Mutations in a minibinder against ribose 5-phosphate isomerase B

The binder covered a surface of ribose 5-phosphate isomerase B, from Bacteria candidate phyla, made up of two helices, a short strand and a long loop. It was a helical minibinder of 73 residues, facing the target with its second and third helices. All structures here were computed, and every effect reflects how a predicted interface was rated, with nothing measured.

Target sequence: MKISIGSDHKGFILKEKIKKCFSADKIKFEDHGAFSEESVDYPDYVSLVADDVINKKCDFGILICESGIGMSIAANKHKGIFAAYVINEKTASSAKRHNNANVLVLGSAIVNHDNVCEIVETFAKEKFEGGRHKRRIRKIYGSQENN

Starting binder sequence: GMEEFIERVRRAVFERFAENGLSDEDAEKVARELESHIRRFWKEKSEEELEEDARQHIDSDVKIGLRKLAEAQ

Co-folded model of the target and the binder:
């Protein structure tokens, strides 16, 4: 499994924690930044993560900023990206199972850092259920099969 | 040690940016960000991990820089 990951300077520490959670696993990260707490222009990193997901270079993406709001807005401007703002394991599960999300968005000031690894693991392991949810997605954005 | 590692990474950033027609000013920003990262994680990450972090950062910022150059043309 390969995960594309990016953050702004406010999400940097949480990004490093997530990578450490899975350092011993078969999970590989394409980490686009940020790489310090110095202020950065985060929309550039959103584009790189989106490209990795759209082009199937990575199985899904993770984007982190302070609130999660900016990353959610920016990511969803990219055709083929279904970015889900997630605050806990339940919302991570629903994002995947019901909404076929391909990008996980986290607010570093919002999520509980002590369980963020479980949140990511849940998102990675859950599968889209299809059925009525697939029909709803097709009505709004078209399906993931049209990427 | 750490200072020697930082100097190698800084040199790599400037070389990669120059090879791609990117400015020394932008290379310096990336080099400083990587220096800060290496100093922060020197005791927590292996040199191999820090080398990979540096490689990924350089690759990403070169891509961003090239996109910005193309848009300005």
């Amino acid at each position: 499994m390969k995960i594309s990951i990016g953050s702004d300077h406010k999400g940097f520490i949480l990004k490093e924690k997530i990578k450490k959670c899975f350092s011993a696993d078969k999970i590989k990260f394409e980490d686009h930044g940020a790489f310090s707490e110095e202020s950065v222009d985060y929309p550039d990193y959103v584009s790189l993560v989106a490209d990795d997901v759209i082009n199937k270079k990575c199985d899904f993406g993770i984007l982190i900023c302070e609130s999660g709001i900016g990353m959610s807005i920016a990511a969803n401007k990219h055709k083929g990206i279904f970015a889900a703002y997630v605050i806990n394991e339940k919302t991570a599960s629903s994002a995947k199972r019901h909404n076929n999300a391909n990008v996980l968005v986290l607010g570093s000031a919002i999520v509980n850092h002590d369980n963020v690894c479980e949140i990511v693991e849940t998102f990675a392991k859950e599968k889209f259920e299809g059925g009525r949810h697939k029909r709803r997605i097709r009505k709004i954005y078209g399906s993931q099969e049209n990427n | 040690g750490m200072e020697e590692f930082i100097e190698r990474v800084r040199r790599a950033v400037f070389e990669r940016f120059a090879e791609n027609g990117l400015s020394d000013e932008d290379a310096e920003k990336v080099a400083r960000e990587l220096e800060s990262h290496i100093r922060r994680f020197w005791k927590e990450k292996s040199e191999e991990e820090l080398e990979e972090d540096a490689r990924q950062h350089i690759d990403s910022d070169v891509k961003i820089g090239l996109r910005k150059l193309a848009e300005a043309q």

The first variant carried H37F, in the binder's second helix, and was predicted to be advantageous. His37 had rested against the target's Phe12 and Phe35 and hydrogen-bonded to the latter's backbone. Phenylalanine gave up that bond, kept both aromatic neighbours and also reached the target's Glu16. A nonpolar ring probably suited this spot better, and the variant became the running best.

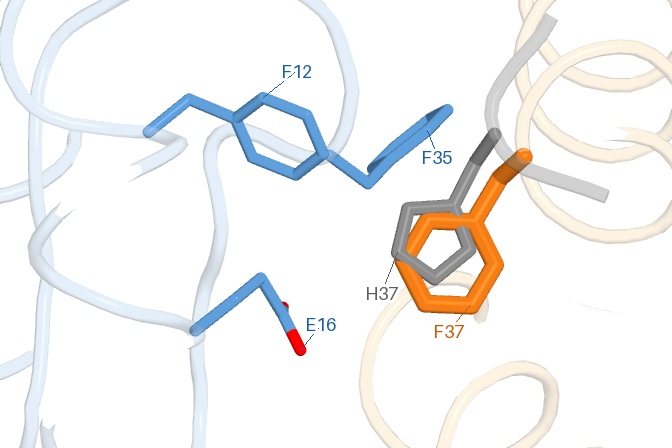
H37F beside the target's Phe12, Glu16 and Phe35, with the old side chain gray, the new one orange and target residues blue. Dashes in these pictures mark polar contacts in a single prediction; some don't hold up in repeat predictions, and the text doesn't count them.

With E33K and K63N together, the modelled interaction became much weaker. The binder's Glu33 had lain against the target's Phe35, whereas lysine only grazed Ser36 and Glu38. Asn63, in the third helix, still met the target's Leu48. Both mutations removed a like-charge pairing, so charge relief was evidently not enough, and neither could be blamed alone.

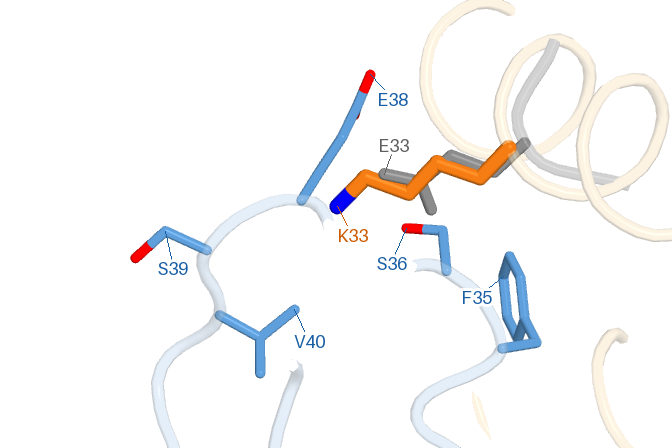
E33K with the target's Phe35, Ser36, Glu38, Ser39 and Val40.

Q56E and R67M, both in the third helix, were predicted to be severely damaging, and the model could not place the binder reliably. Gln56 had hydrogen-bonded to the backbone of the target's Phe29 and Asp31, and Arg67 had formed a salt bridge with its Asp51. Glutamate lacks the amide's hydrogen-bond donor and would bring negative charge to an acidic strand, while methionine cannot form a salt bridge. Either change might have contributed.

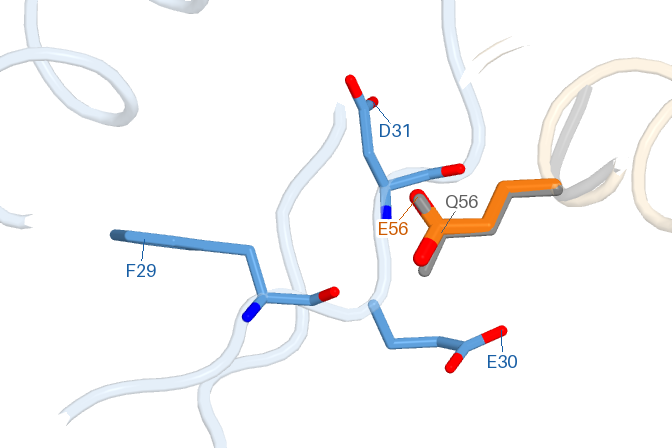
Q56E, laid onto the earlier design's pose, with the target's Phe29, Glu30 and Asp31.

A variant combining K45V and I64Q underperformed greatly in silico, again without a dependable binding position. Lys45, in the loop between the binder's second and third helices, had paired with the target's Glu16, and Ile64 had nestled against its Asp44, Tyr45 and Leu48. Removing a salt bridge while making a nonpolar contact polar plausibly weakened two separate parts of the interface.

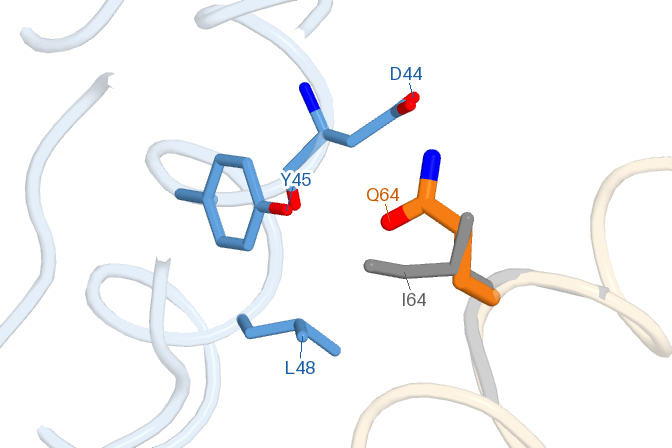
I64Q, laid onto the earlier design's pose, with the target's Asp44, Tyr45 and Leu48.

The modelled interaction weakened with V30Y, E33L and D61Y. The binder's Val30 had just brushed the target's Phe35, and tyrosine there found no lasting partner. Leu33 lay against the target's Glu38 instead of Phe35, while Tyr61 touched Phe35 as aspartate had. The added bulk thus seemed to bring little useful contact.

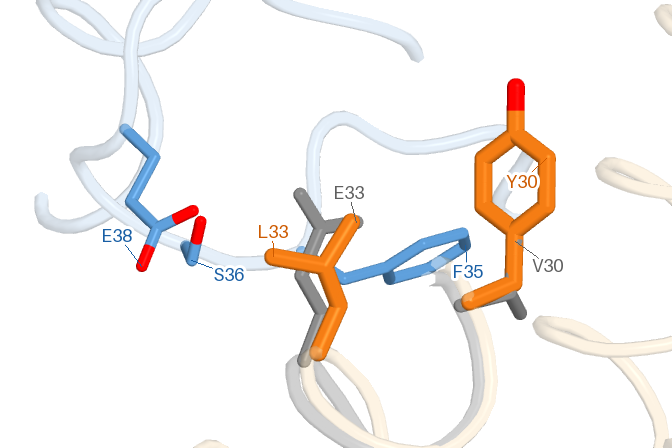
E33L and V30Y with the target's Phe35, Ser36 and Glu38.

Pairing E33L with F41L, in the second helix, was predicted to be very damaging. Leu33 again left the target's Phe35 for Glu38. Leu41 kept the target's Phe12 but lost Glu16, as did the binder's neighbouring Phe37. The two adjacent binder rings may have supported each other against the target helix, although F41L was never tested alone.

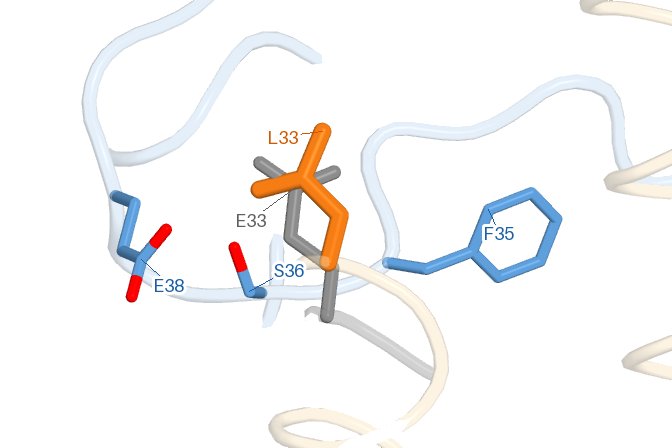
E33L with the target's Phe35, Ser36 and Glu38.

F37Y and R67K together were predicted to be tolerated, leaving the running best in place. Tyr37 preserved the ring's contacts and added a hydrogen bond to the target's Glu16. The shorter Lys67 lost the salt bridge to the target's Asp51 and only skimmed Ser47. A gain may have offset a loss, or both changes may have mattered little.

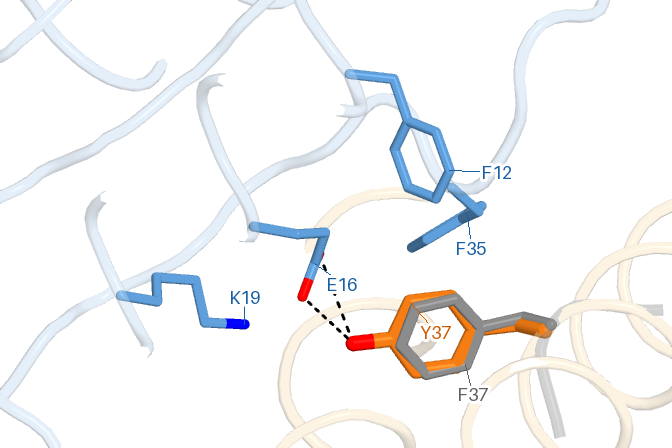
F37Y with the target's Phe12, Glu16, Lys19 and Phe35.

On its own, I64V underperformed in silico. Valine, one carbon smaller than isoleucine, still touched the target's Asp44 and Leu48 but no longer reached Tyr45. This suggested that the position needed enough length to span the patch, in addition to nonpolar character.

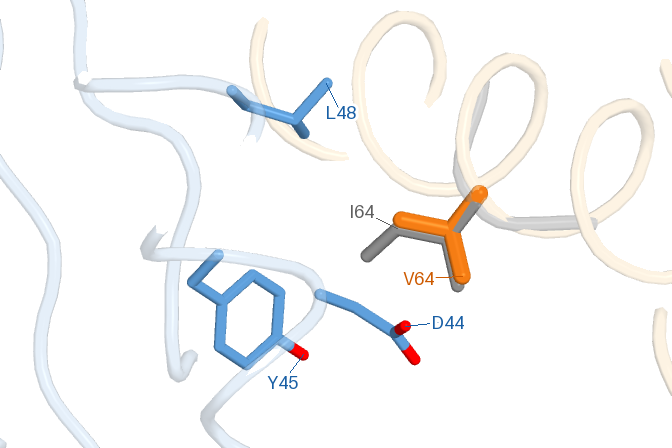
I64V with the target's Asp44, Tyr45 and Leu48.

H57R and A70K, in the third helix, made the modelled interaction weaker. Arginine touched the target's Phe35 as histidine had, but the binder's Glu33 lost its contact with that ring. Position 70 had no persistent target partner before or after. A flexible, charged chain may have fitted beside Phe35 less well than a ring did, though the contacts gave only a partial explanation.

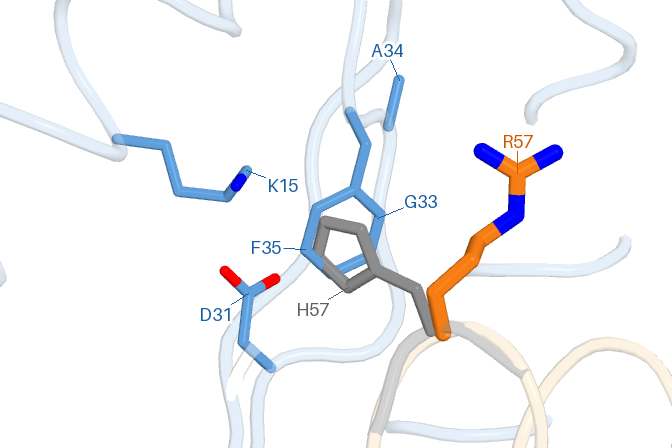
H57R with the target's Lys15, Asp31, Gly33, Ala34 and Phe35.

The single mutation R40A was predicted to be damaging. Arg40, in the binder's second helix, had formed a salt bridge with the target's Glu37, and alanine was left out of contact. The binder's His57 newly touched the target's Gly33, but this apparently did not make up for losing a long, positive side chain beside the acidic loop.

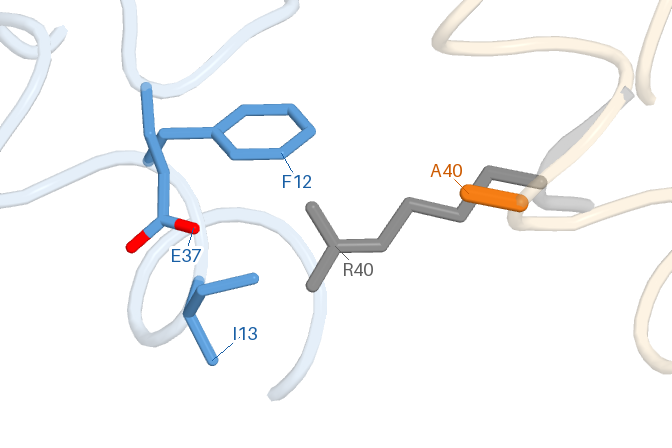
R40A with the target's Phe12, Ile13 and Glu37.

The combination of E33V, F37N and H57R underperformed by a wide margin in silico, and no trustworthy arrangement of the complex emerged. All three original residues had touched the target's Phe35. Losing the binder's Phe37 ring was a plausible cause, given the first variant, but H57R had also featured in a weaker design and the effects could not be separated.

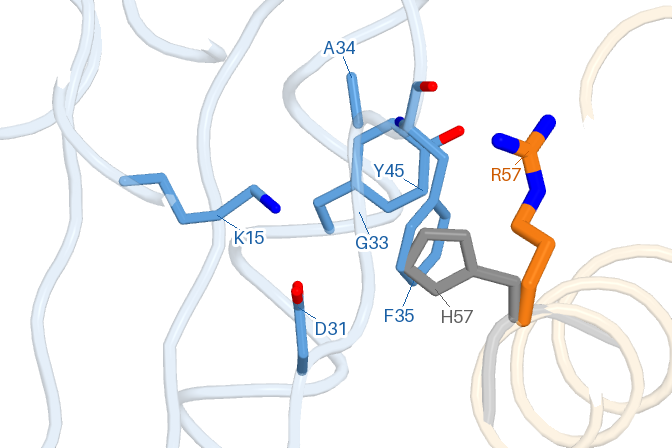
H57R with the target's Lys15, Asp31, Gly33, Ala34, Phe35 and Tyr45.

With E33Q, E51R and H57Y, the modelled interaction grew stronger. Gln33 stayed against the target's Phe35 and replaced a like-charge pairing with Glu38 by a hydrogen bond. Where histidine had met only Phe35, Tyr57 lay along the target's Asp31, His32, Gly33 and Phe35 and hydrogen-bonded to Lys15, Glu16 and Asp31. Binder position 51 remained out of contact. The glutamine and tyrosine were the likelier contributors, and all three mutations entered the running best.

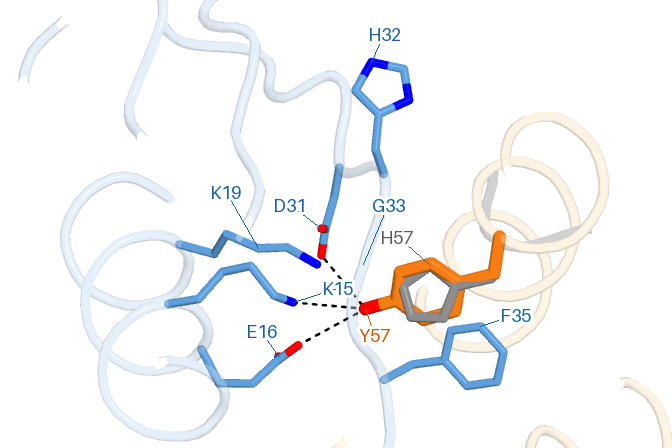
H57Y with the target's Lys15, Glu16, Lys19, Asp31, His32, Gly33 and Phe35.

A variant with R11K in the first helix and I38V in the second outperformed the running best in silico and replaced it. Neither position held a steady contact with the target, before or after, so the contacts did not explain the gain. The binder's Arg67 even lost its salt bridge to the target's Asp51, suggesting that this pairing was dispensable.

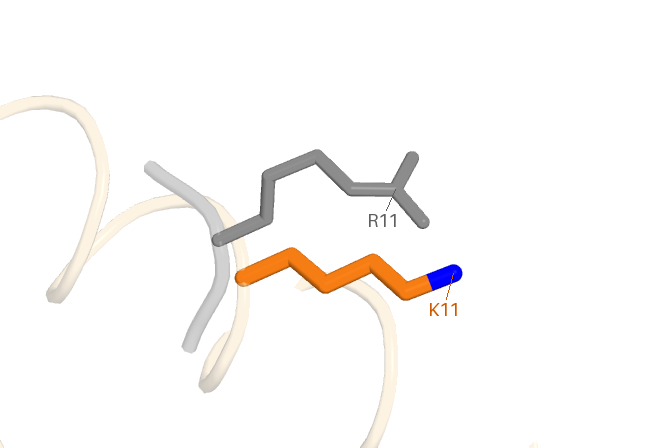
R11K, with no target residue close enough to be drawn.

L34M, Y57I and I64V together were predicted to be highly damaging. Met34 lost the contact that leucine had made with the target's Phe35. Ile57 retained only Phe35, shedding the tyrosine's hydrogen bonds and its wider coverage of the loop, and Val64 again fell short of the target's Tyr45. I64V had already been unfavourable alone, and the other losses probably compounded it.

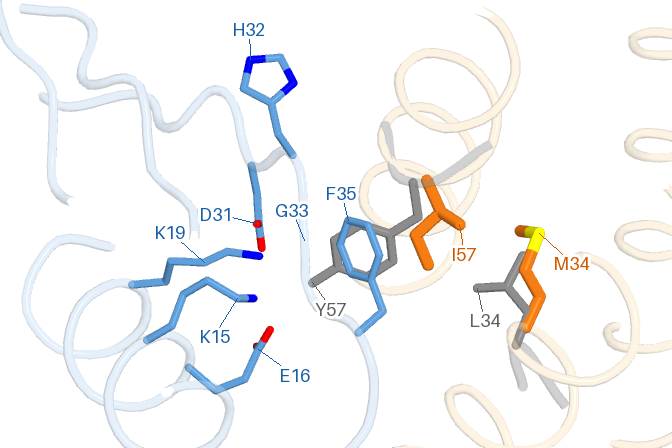
Y57I and L34M with the target's Lys15, Glu16, Lys19, Asp31, His32, Gly33 and Phe35.

The modelled interaction was far weaker with V30L and D61F. Both new side chains leaned on the target's Phe35, and the binder's Arg67 regained its salt bridge, but Ile64 lost contact with the target's Tyr45. As with the earlier tyrosines at these two binder positions, extra bulk may have disturbed the fit around Phe35. The positions were enlarged together both times, so either could have been responsible.

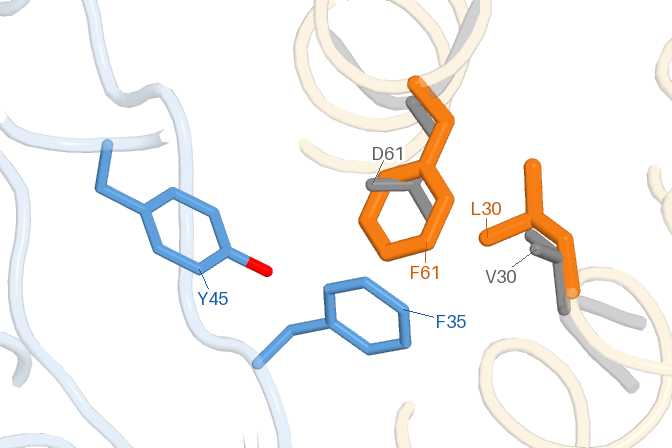
D61F and V30L with the target's Phe35 and Tyr45.

D53Q, in the third helix, underperformed in silico. The binder's Asp53 had formed a salt bridge with the target's Lys19 while sitting near the like charges of Glu16 and Asp31. Glutamine made only glancing contact with all three. The salt bridge therefore appeared to be worth more than relief from the repulsion.

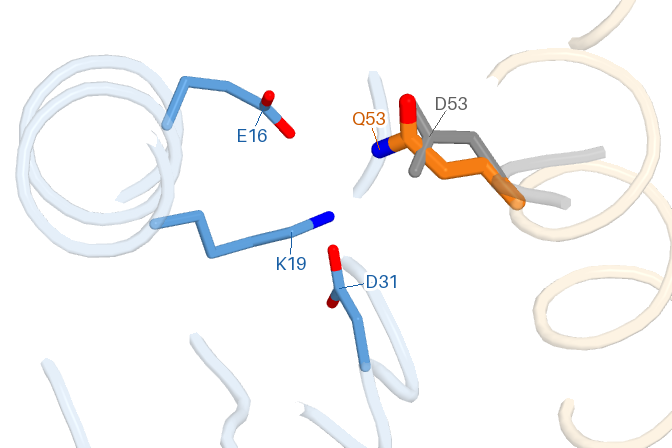
D53Q with the target's Glu16, Lys19 and Asp31.

S36Q and D61Q were jointly predicted to be advantageous. Ser36, in the binder's second helix, had lacked a regular partner, whereas glutamine reached the target's Glu38 with a hydrogen bond. Gln61 exchanged contact with the target's Phe35 for a hydrogen bond to Tyr45. Meanwhile the binder's Gln33 and Leu34 left Phe35, and Arg40 settled against the target's Ile13. Long, neutral polar side chains seemed to suit these sites, and both mutations were kept.

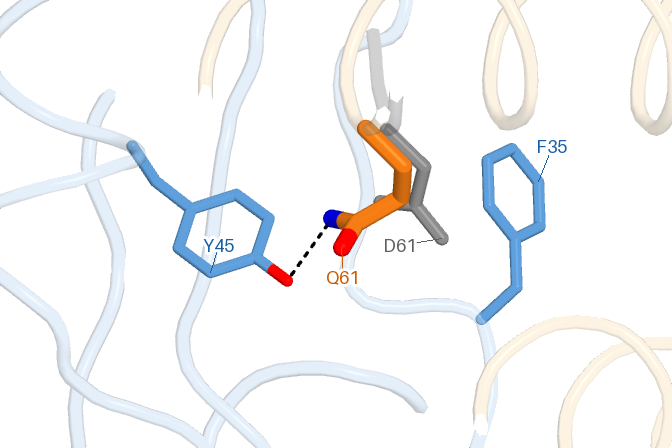
D61Q with the target's Phe35 and Tyr45.

That variant was the best overall. It carried R11K, E33Q, S36Q, H37F, I38V, E51R, H57Y and D61Q, and it far outperformed the starting design in silico, with a confidently predicted interface.

Final binder sequence: GMEEFIERVRKAVFERFAENGLSDEDAEKVARQLEQFVRRFWKEKSEEELREDARQYIDSQVKIGLRKLAEAQ

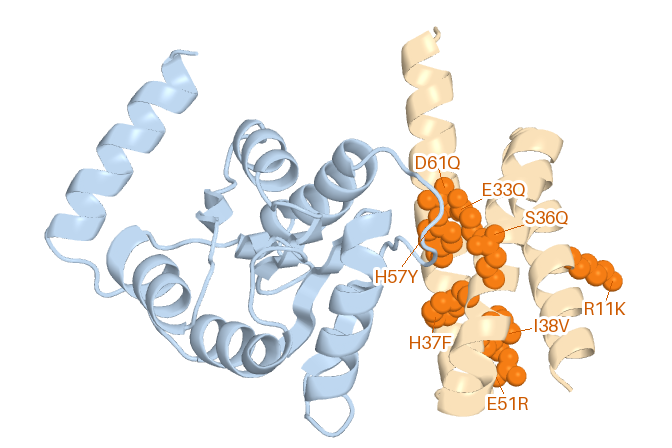
The whole final complex, with the target pale blue, the binder pale orange and side chains that differ from the start as orange spheres.

Taken together, the predictions favoured aromatic side chains around the target's Phe12 and Phe35: phenylalanine or possibly tyrosine at binder position 37, phenylalanine at 41, and tyrosine at 57, which finally lay against Gly33 and Phe35 and hydrogen-bonded to Tyr45. Binder position 64 called for isoleucine's reach across the target's Asp44, Tyr45 and Leu48. Around these contacts, the preferred design used glutamines at 33 and 36 beside the target's Glu38, at 56 against the strand backbone and at 61 towards Tyr45. It also kept salt bridges from the binder's Arg40 to Glu37, Asp53 to Lys19, Lys45 to Glu16 and Lys68 to Asp44, while that from Arg67 to Asp51 appeared optional.

The clearest things to avoid, each predicted to be damaging alone, were shortening the binder's Ile64 and removing the charged side chains of Arg40 or Asp53. With less certainty, because the mutations came in groups, the predictions also disfavoured non-aromatic residues at binder positions 37, 41 and 57, lysine or aliphatic residues at 33, an acid at 56, and added hydrophobic bulk at 30 and 61.